A minibinder for an Alicyclobacillus arsenate reductase-related protein

A surface of carboxylates, threonines and histidines is well solvated, and a partner that covers it must compensate for the water it displaces. This is the problem posed by the arsenate reductase-related protein from Alicyclobacillus, where the site spans an exposed helix and the neighboring strands and loops.

Target sequence: MYSLYHLYGYRRCSTCRNAQAFLERLGADVSFHDIVEHPPDVATLHTWLEAVGGDIRSLVNTRGEVYRRRGLKEVAWPVDTWLEEMHRDGKLIRRPVLVTPSERVIVGFDEAAYRDAVAEEQAP

Starting binder, a helical protein of 66 residues: QPLQQLPPRERRRVLRYARIIVKYGKDPRYMRAYLRYLAQMGMPRYMRRAVVREARRLRRLARRRQ

Co-folded model of the target and the binder:
């Protein structure tokens, strides 16, 4: 059984493409999931939310056009509302999100974190 | 298969997801989505069933403490 990495992102996002290329250079077998074409369902988002300690703002793409145009800095939405909006529009989700074979979740492209995660998966 | 009879790595994986379901998945409509997610992550059926059973058990315990 091989170890499959899951990379969630947007195919037009250069950071997401760079993250995938970086993982592949490290020898990772990567399955890419486009979150704009197929927004993650709420169950997937719950697993990511738990990985960031329940901090919903850690999952929000606050640098994105959607966040700015909709004035989302000023909203006080409950977590469930944020998750529903993310399911409706994957551009609201911070990207990329890496899920390793051992199901570690890394939000954002961080080369050192990616290198450490790949090394952990290869350790005996 | 009973939870205690699972290898420790499998038992931890089942417990992790059962707790996520209880913490965030209060709406029963989400259960199908969790099962799809776990299947996508490669979790075998016997473990997915264990996740569901453990989530139900934890919900029952939580209600008794309220």
């Amino acid at each position: 059984m091989y170890s499959l990495y899951h990379l969630y992102g947007y195919r037009r996002c250069s950071t997401c493409r760079n993250a995938q290329a970086f993982l592949e250079r490290l020898g990772a077998d990567v399955s890419f999931h486009d979150i704009v074409e197929h927004p993650p369902d709420v169950a997937t988002l719950h697993t990511w939310l738990e990985a960031v300690g329940g901090d919903i703002r850690s999952l929000v793409n606050t640098r994105g056009e959607v966040y700015r145009r909709r004035g989302l800095k000023e909203v006080a939405w409950p977590v469930d509302t944020w998750l529903e909006e993310m399911h409706r529009d994957g551009k609201l989700i911070r990207r990329p999100v890496l899920v390793t074979p051992s199901e570690r979740v890394i939000v954002g492209f961080d080369e050192a974190a990616y290198r450490d995660a790949v090394a952990e998966e290869q350790a005996p | 298969q009973p939870l205690q009879q699972l290898p420790p790595r499998e038992r931890r994986r089942v417990l992790r997801y059962a707790r996520i379901i209880v913490k965030y998945g209060k709406d029963p409509r989400y259960m199908r989505a969790y099962l799809r997610y776990l299947a996508q992550m490669g979790m075998p059926r016997y473990m997915r069933r264990a996740v569901v059973r453990e989530a139900r058990r934890l919900r029952r315990l939580a209600r008794r403490r309220q």

The binder's first helix lies near target Glu50 and Glu103, while its second runs past target Ala43 and His46 toward His6 and Tyr8. All structures here are computed, so every effect on binding is a prediction rather than a measurement. Each variant makes swaps in the working design, the best binder so far.

1. The first variant combines Lys23Arg, Tyr30Phe, Tyr37His and Leu61Arg. Binder Lys23 forms a salt bridge with target Glu50, Tyr30 rests on target Val42 and His46, and Tyr37 covers target Thr44 and Thr47, hydrogen-bonding to the latter. Leu61, in the binder's third helix, has no lasting target contact. The combination comes out far behind in the prediction. No reliable binding arrangement emerges, and the responsible swap cannot be singled out.

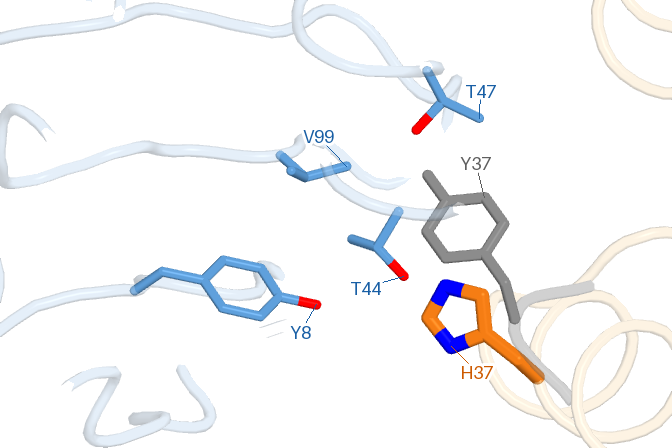
Tyr37His near target Tyr8, Thr44, Thr47 and Val99, with the old side chain gray, the new one orange and target residues blue. Each close-up shows one of several predicted models, with close polar atoms joined by dashes; some don't hold up in repeat predictions, and the text doesn't count them.

2. Ile20Asn changes a first-helix residue that lies against target His46, Thr47 and Glu50. The swap is computed to be unfavorable. Asparagine hydrogen-bonds to target Glu50 but gives up the packing, and binder Tyr34 loses its hydrogen bond to target His46. A polar link probably repays too little of the lost nonpolar contact.

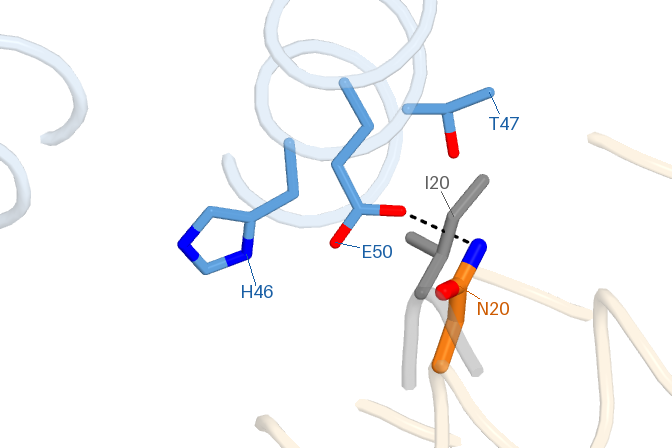
Ile20Asn beside target His46, Thr47 and Glu50.

3. Tyr30Phe, now alone, removes the hydroxyl from the second-helix ring that meets target Val42 and His46. It is predicted to be severely damaging, and the binder's placement becomes uncertain. The hydroxyl appears to matter, although the starting contacts show no hydrogen bond to explain why.

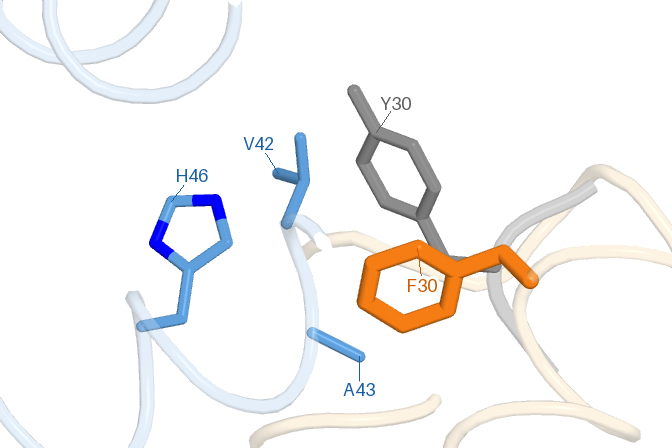
Tyr30Phe with target Val42, Ala43 and His46.

4. Tyr17Arg replaces a first-helix ring that both touches and hydrogen-bonds to target Glu103. The variant falls far behind in the prediction, with no dependable fit. Positive charge near this carboxylate apparently cannot substitute for the phenol's shape and bonding geometry.

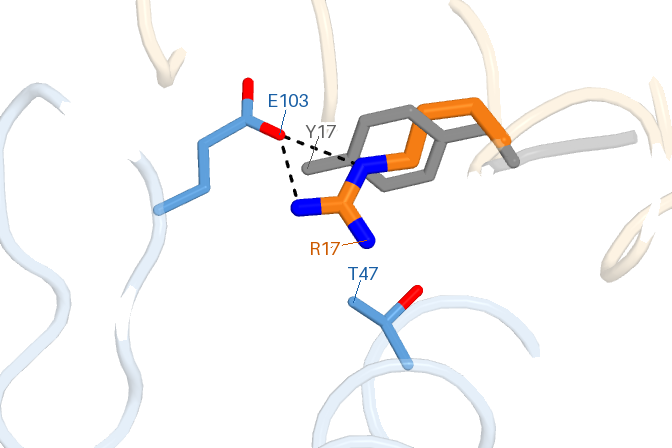
Tyr17Arg near target Thr47 and Glu103.

5. Tyr17Trp puts a larger aromatic group at the same contact with target Glu103. This is computed to be strongly unfavorable and leaves the complex poorly defined. Aromatic character seems insufficient, perhaps because indole is bulkier and holds its hydrogen-bond donor elsewhere.

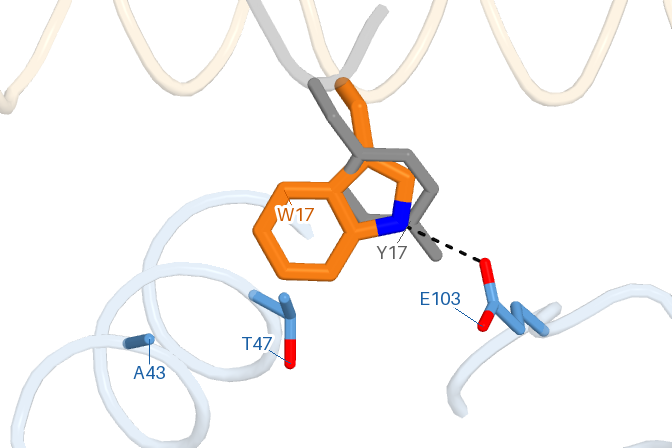
Tyr17Trp alongside target Ala43, Thr47 and Glu103.

6. Arg13Lys, Lys23Arg, Tyr30Pro and Tyr37Phe come together. Binder Arg13 and Lys23 pair with target Glu103 and Glu50, respectively, while the tyrosines cover target Val42, His46, Thr44 and Thr47. The set is predicted to be very damaging, and no trustworthy interface remains. Proline may disturb the second helix, though its effect is not isolated.

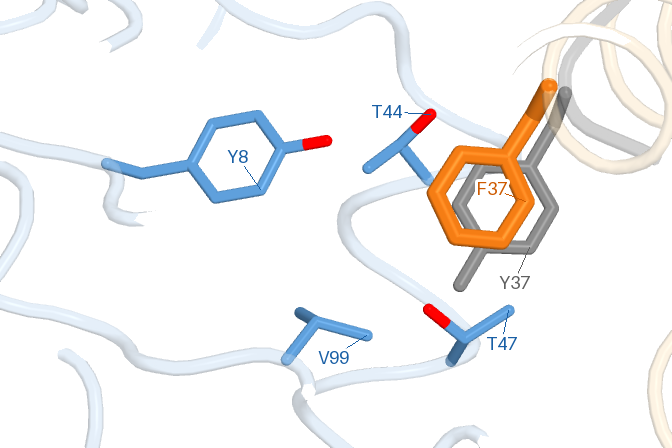
Tyr37Phe among target Tyr8, Thr44, Thr47 and Val99.

7. Arg16Val removes a first-helix salt bridge to target Glu103. In the prediction it comes out far behind, without a settled binding orientation. The cause could be valine's branching close to the backbone and need not be the missing charge.

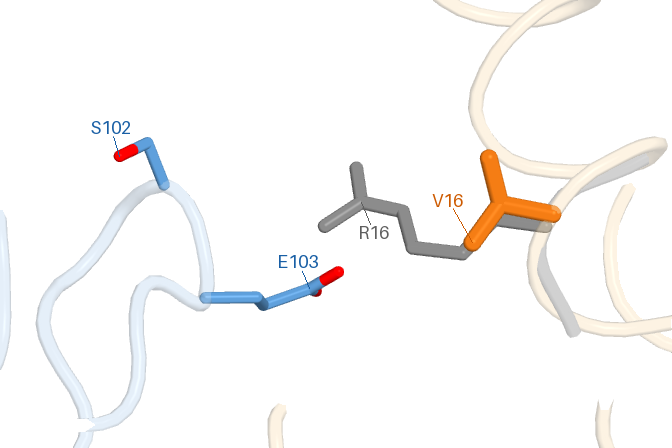
Arg16Val, superimposed on the earlier design's pose, near target Ser102 and Glu103.

8. Arg16Gly removes the same bridge to target Glu103, along with the whole side chain. The swap is predicted to be tolerated, with about no change, and is not carried forward. Glycine makes no persistent contact, so the bridge looks dispensable, and valine's penalty more likely reflects its shape.

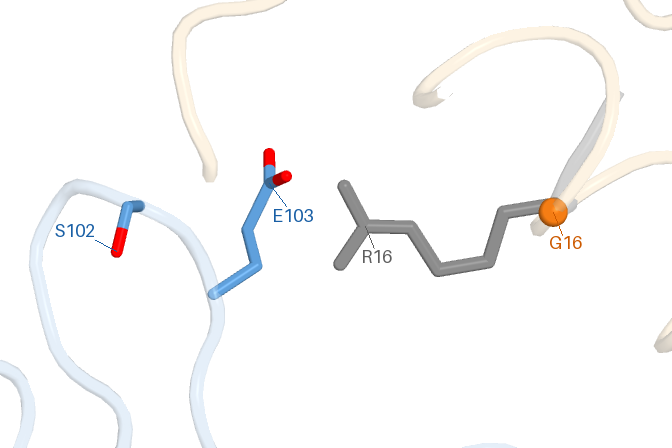
Arg16Gly next to target Ser102 and Glu103.

9. Tyr34Trp enlarges a second-helix residue that sits against target Ala43 and His46 and hydrogen-bonds to that histidine. It is computed to be highly unfavorable. Tryptophan keeps both packing partners and reaches target Thr47, but loses the hydrogen bond. The broad, rigid ring may fit awkwardly against the target helix despite its added contact.

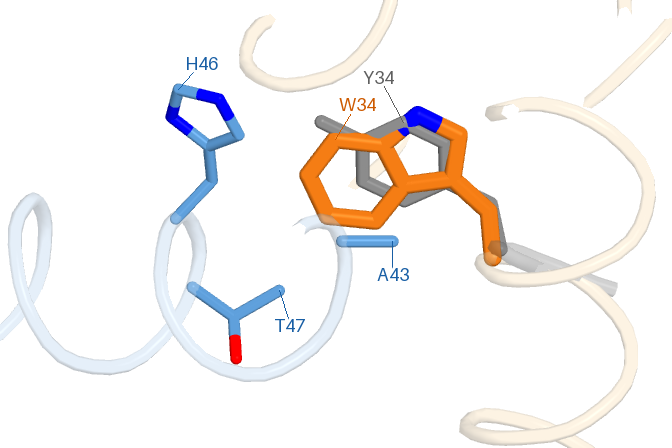
Tyr34Trp facing target Ala43, His46 and Thr47.

10. Tyr30Val, Ala33Ile, Tyr34Phe and Gln40Tyr all alter the second helix. The original tyrosines share target His46, binder Ala33 grazes target Asp41 and Ala43, and binder Gln40 hydrogen-bonds to target Tyr8. This variant lands far behind in the prediction and cannot be placed reliably. Loss of binder Tyr30 plausibly contributes, given variant 3.

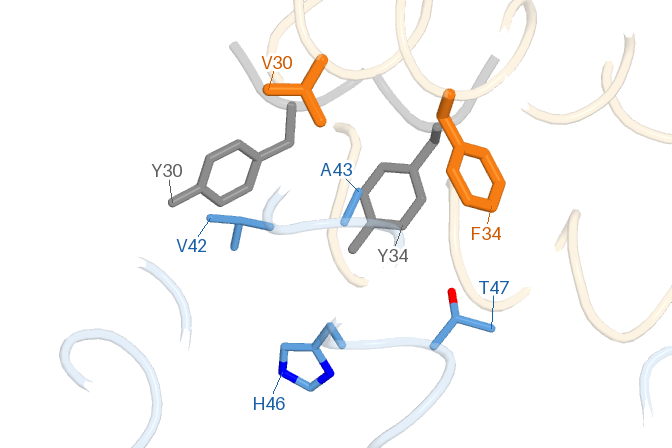
Tyr34Phe and Tyr30Val with target Val42, Ala43, His46 and Thr47.

11. Pro28Gly, Arg32Gln and Gln40Lys in the second helix accompany Met47Gln in the third. Of the old residues, only Gln40 steadily engages the target, at Tyr8. The set comes out ahead in the prediction, and all four swaps enter the working design. None of the new residues holds a steady target contact. Elsewhere, binder Lys26 gains a salt bridge to target Asp80, while binder Arg36 loses its bridge to target Asp41 and binder Arg13 its packing against target Glu103. These shifts do not clearly explain the gain.

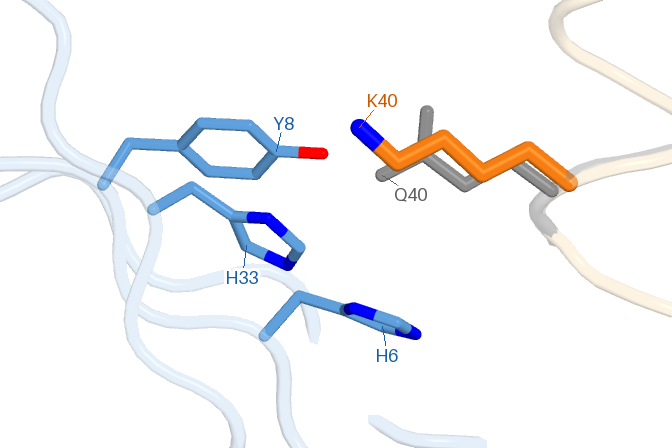
Gln40Lys near target His6, Tyr8 and His33.

12. Tyr34Met puts a flexible thioether in place of the ring that contacts target Ala43 and hydrogen-bonds to target His46. It is predicted to be strongly advantageous and joins the working design. Methionine nestles against target Ala43 and Thr47. Binder Tyr30 trades target Val42 for Ala43 and now hydrogen-bonds to target His46, while binder Tyr17 gains contact with target Thr47. Contacts with target Leu49 and Asp80 disappear. A slimmer, pliable chain probably lets neighboring rings settle in a way that tyrosine and tryptophan do not.

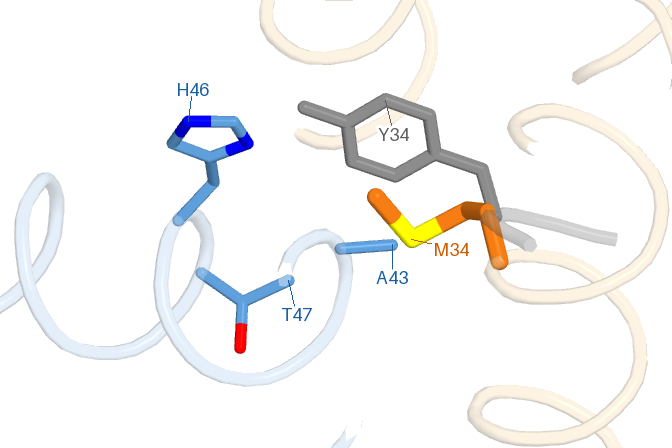
Tyr34Met beside target Ala43, His46 and Thr47.

13. Tyr24His, Tyr30Ile, Tyr37Gln and Met41Leu span both contact helices. Binder Tyr24 and Tyr30 lie on the target helix and hydrogen-bond to its Glu50 and His46, respectively. Binder Tyr37 now bonds to target Trp48, and binder Met41 touches target His6 and Val99. The result is computed to be very unfavorable, with no well-defined complex. Replacing three phenols probably sacrifices packing and polar contacts together, but their shares are unknown.

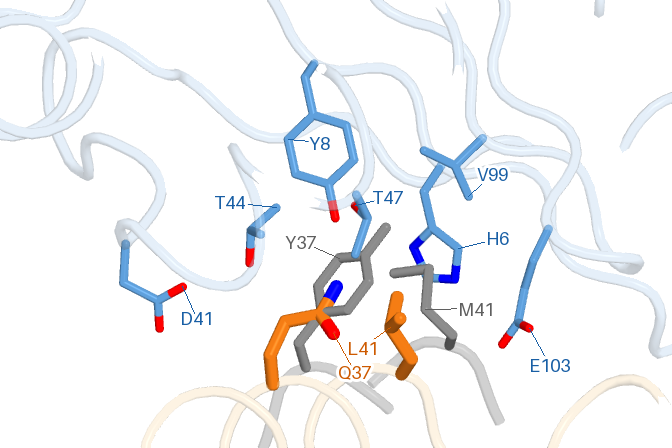
Tyr37Gln and Met41Leu amid target His6, Tyr8, Thr44, Thr47 and Val99.

14. This variant carries Tyr17Phe, Lys23Ala, Ala33Leu and Arg36Asn. In the working design, Tyr17 hydrogen-bonds to target Glu103, Lys23 pairs with target Glu50, and Ala33 touches target Asp41, which binder Arg36 again bridges. The swaps are predicted to be heavily damaging. Phenylalanine retains the packing without the hydrogen bond, leucine only brushes target Ala43, and both bridges vanish. Binder Arg16 turns to target Glu50, while binder Tyr24 loses hold of it. The combined polar losses are a likely cause.

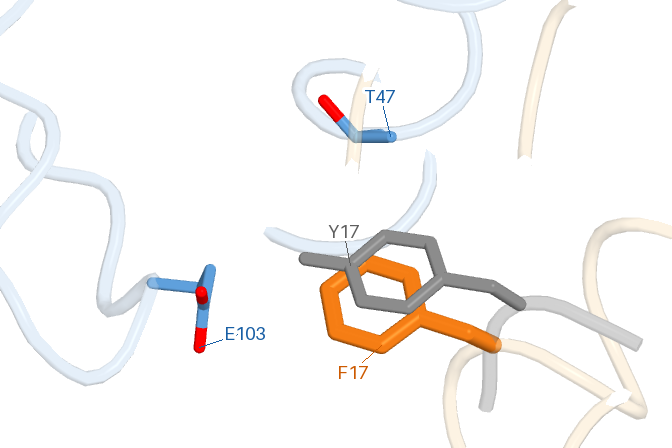
Tyr17Phe with target Thr47 and Glu103.

15. Arg13Met, Tyr17Leu, Lys23Gly and Arg36Tyr replace residues that form salt bridges or hydrogen bonds with target Glu103, Glu50 and Asp41. The prediction puts this variant far behind and gives it no reliable position on the target. Removing three positive charges plausibly suits the acidic surface poorly, though the lost phenol may also count.

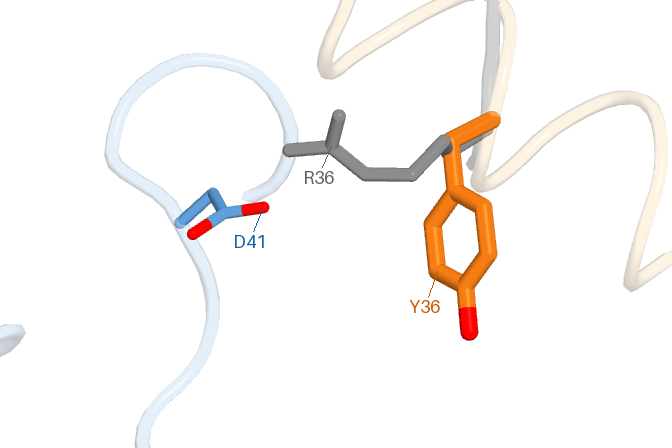
Arg36Tyr, overlaid on the earlier design's pose, beside target Asp41.

16. Arg16Leu, Ile20Met, Lys23Asp and Ala33His are made together. In the binder, Arg16 hydrogen-bonds to the backbone of target Glu103, Ile20 covers target Thr47 and Glu50, Lys23 pairs with that Glu50, and Ala33 meets target Asp41. The combination is computed to be severely unfavorable, leaving its contacts uncertain. Repulsion between the new aspartate and target Glu50 is one possible contributor.

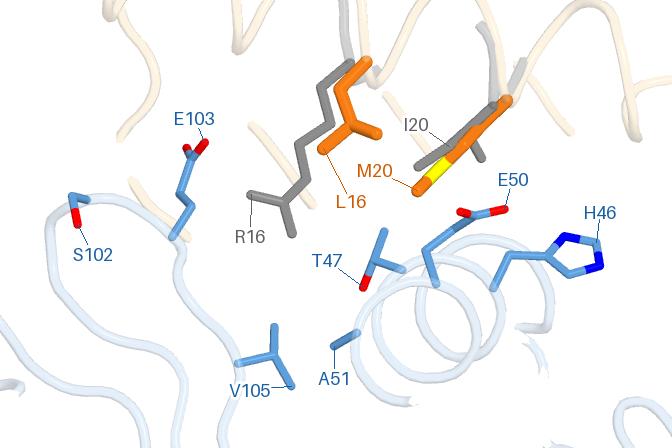
Ile20Met and Arg16Leu near target His46, Thr47, Glu50, Ser102 and Glu103.

The best design overall is variant 12, which comes out far ahead of the start in the prediction and has a confidently modeled interface. It carries Pro28Gly, Arg32Gln, Tyr34Met, Gln40Lys and Met47Gln.

Final sequence: QPLQQLPPRERRRVLRYARIIVKYGKDGRYMQAMLRYLAKMGMPRYQRRAVVREARRLRRLARRRQ

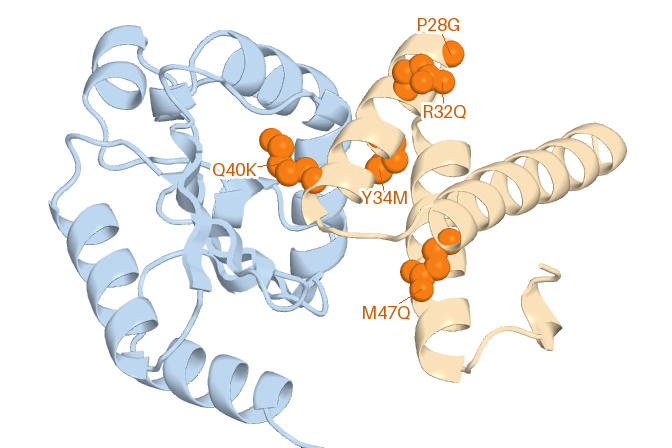
The whole final complex, with the target pale blue, the binder pale orange and side chains that differ from the start as orange spheres.

For this target, the predictions favor aliphatic packing surrounded by tyrosines. At the center, they prefer flexible methionine at binder position 34, against target Ala43 and Thr47, and nonpolar isoleucine at position 20, against target Thr47 and Glu50. Single swaps also support tyrosine at binder positions 17 and 30, which hydrogen-bond to target Glu103 and His46, respectively.

Other preferences rest on modeled contacts and combined swaps, so they are less certain. They include binder Tyr24 and Tyr37 along the target helix, binder Met41 against target His6 and Val99, and basic residues at binder positions 13, 23 and 36, opposite target Glu103, Glu50 and Asp41. Binder position 16 can do without its arginine, although valine fares badly there. The predictions also argue against tryptophan at binder position 17 or 34, arginine at 17, asparagine at 20, phenylalanine at 30, and removing several partners of the target's carboxylates at once.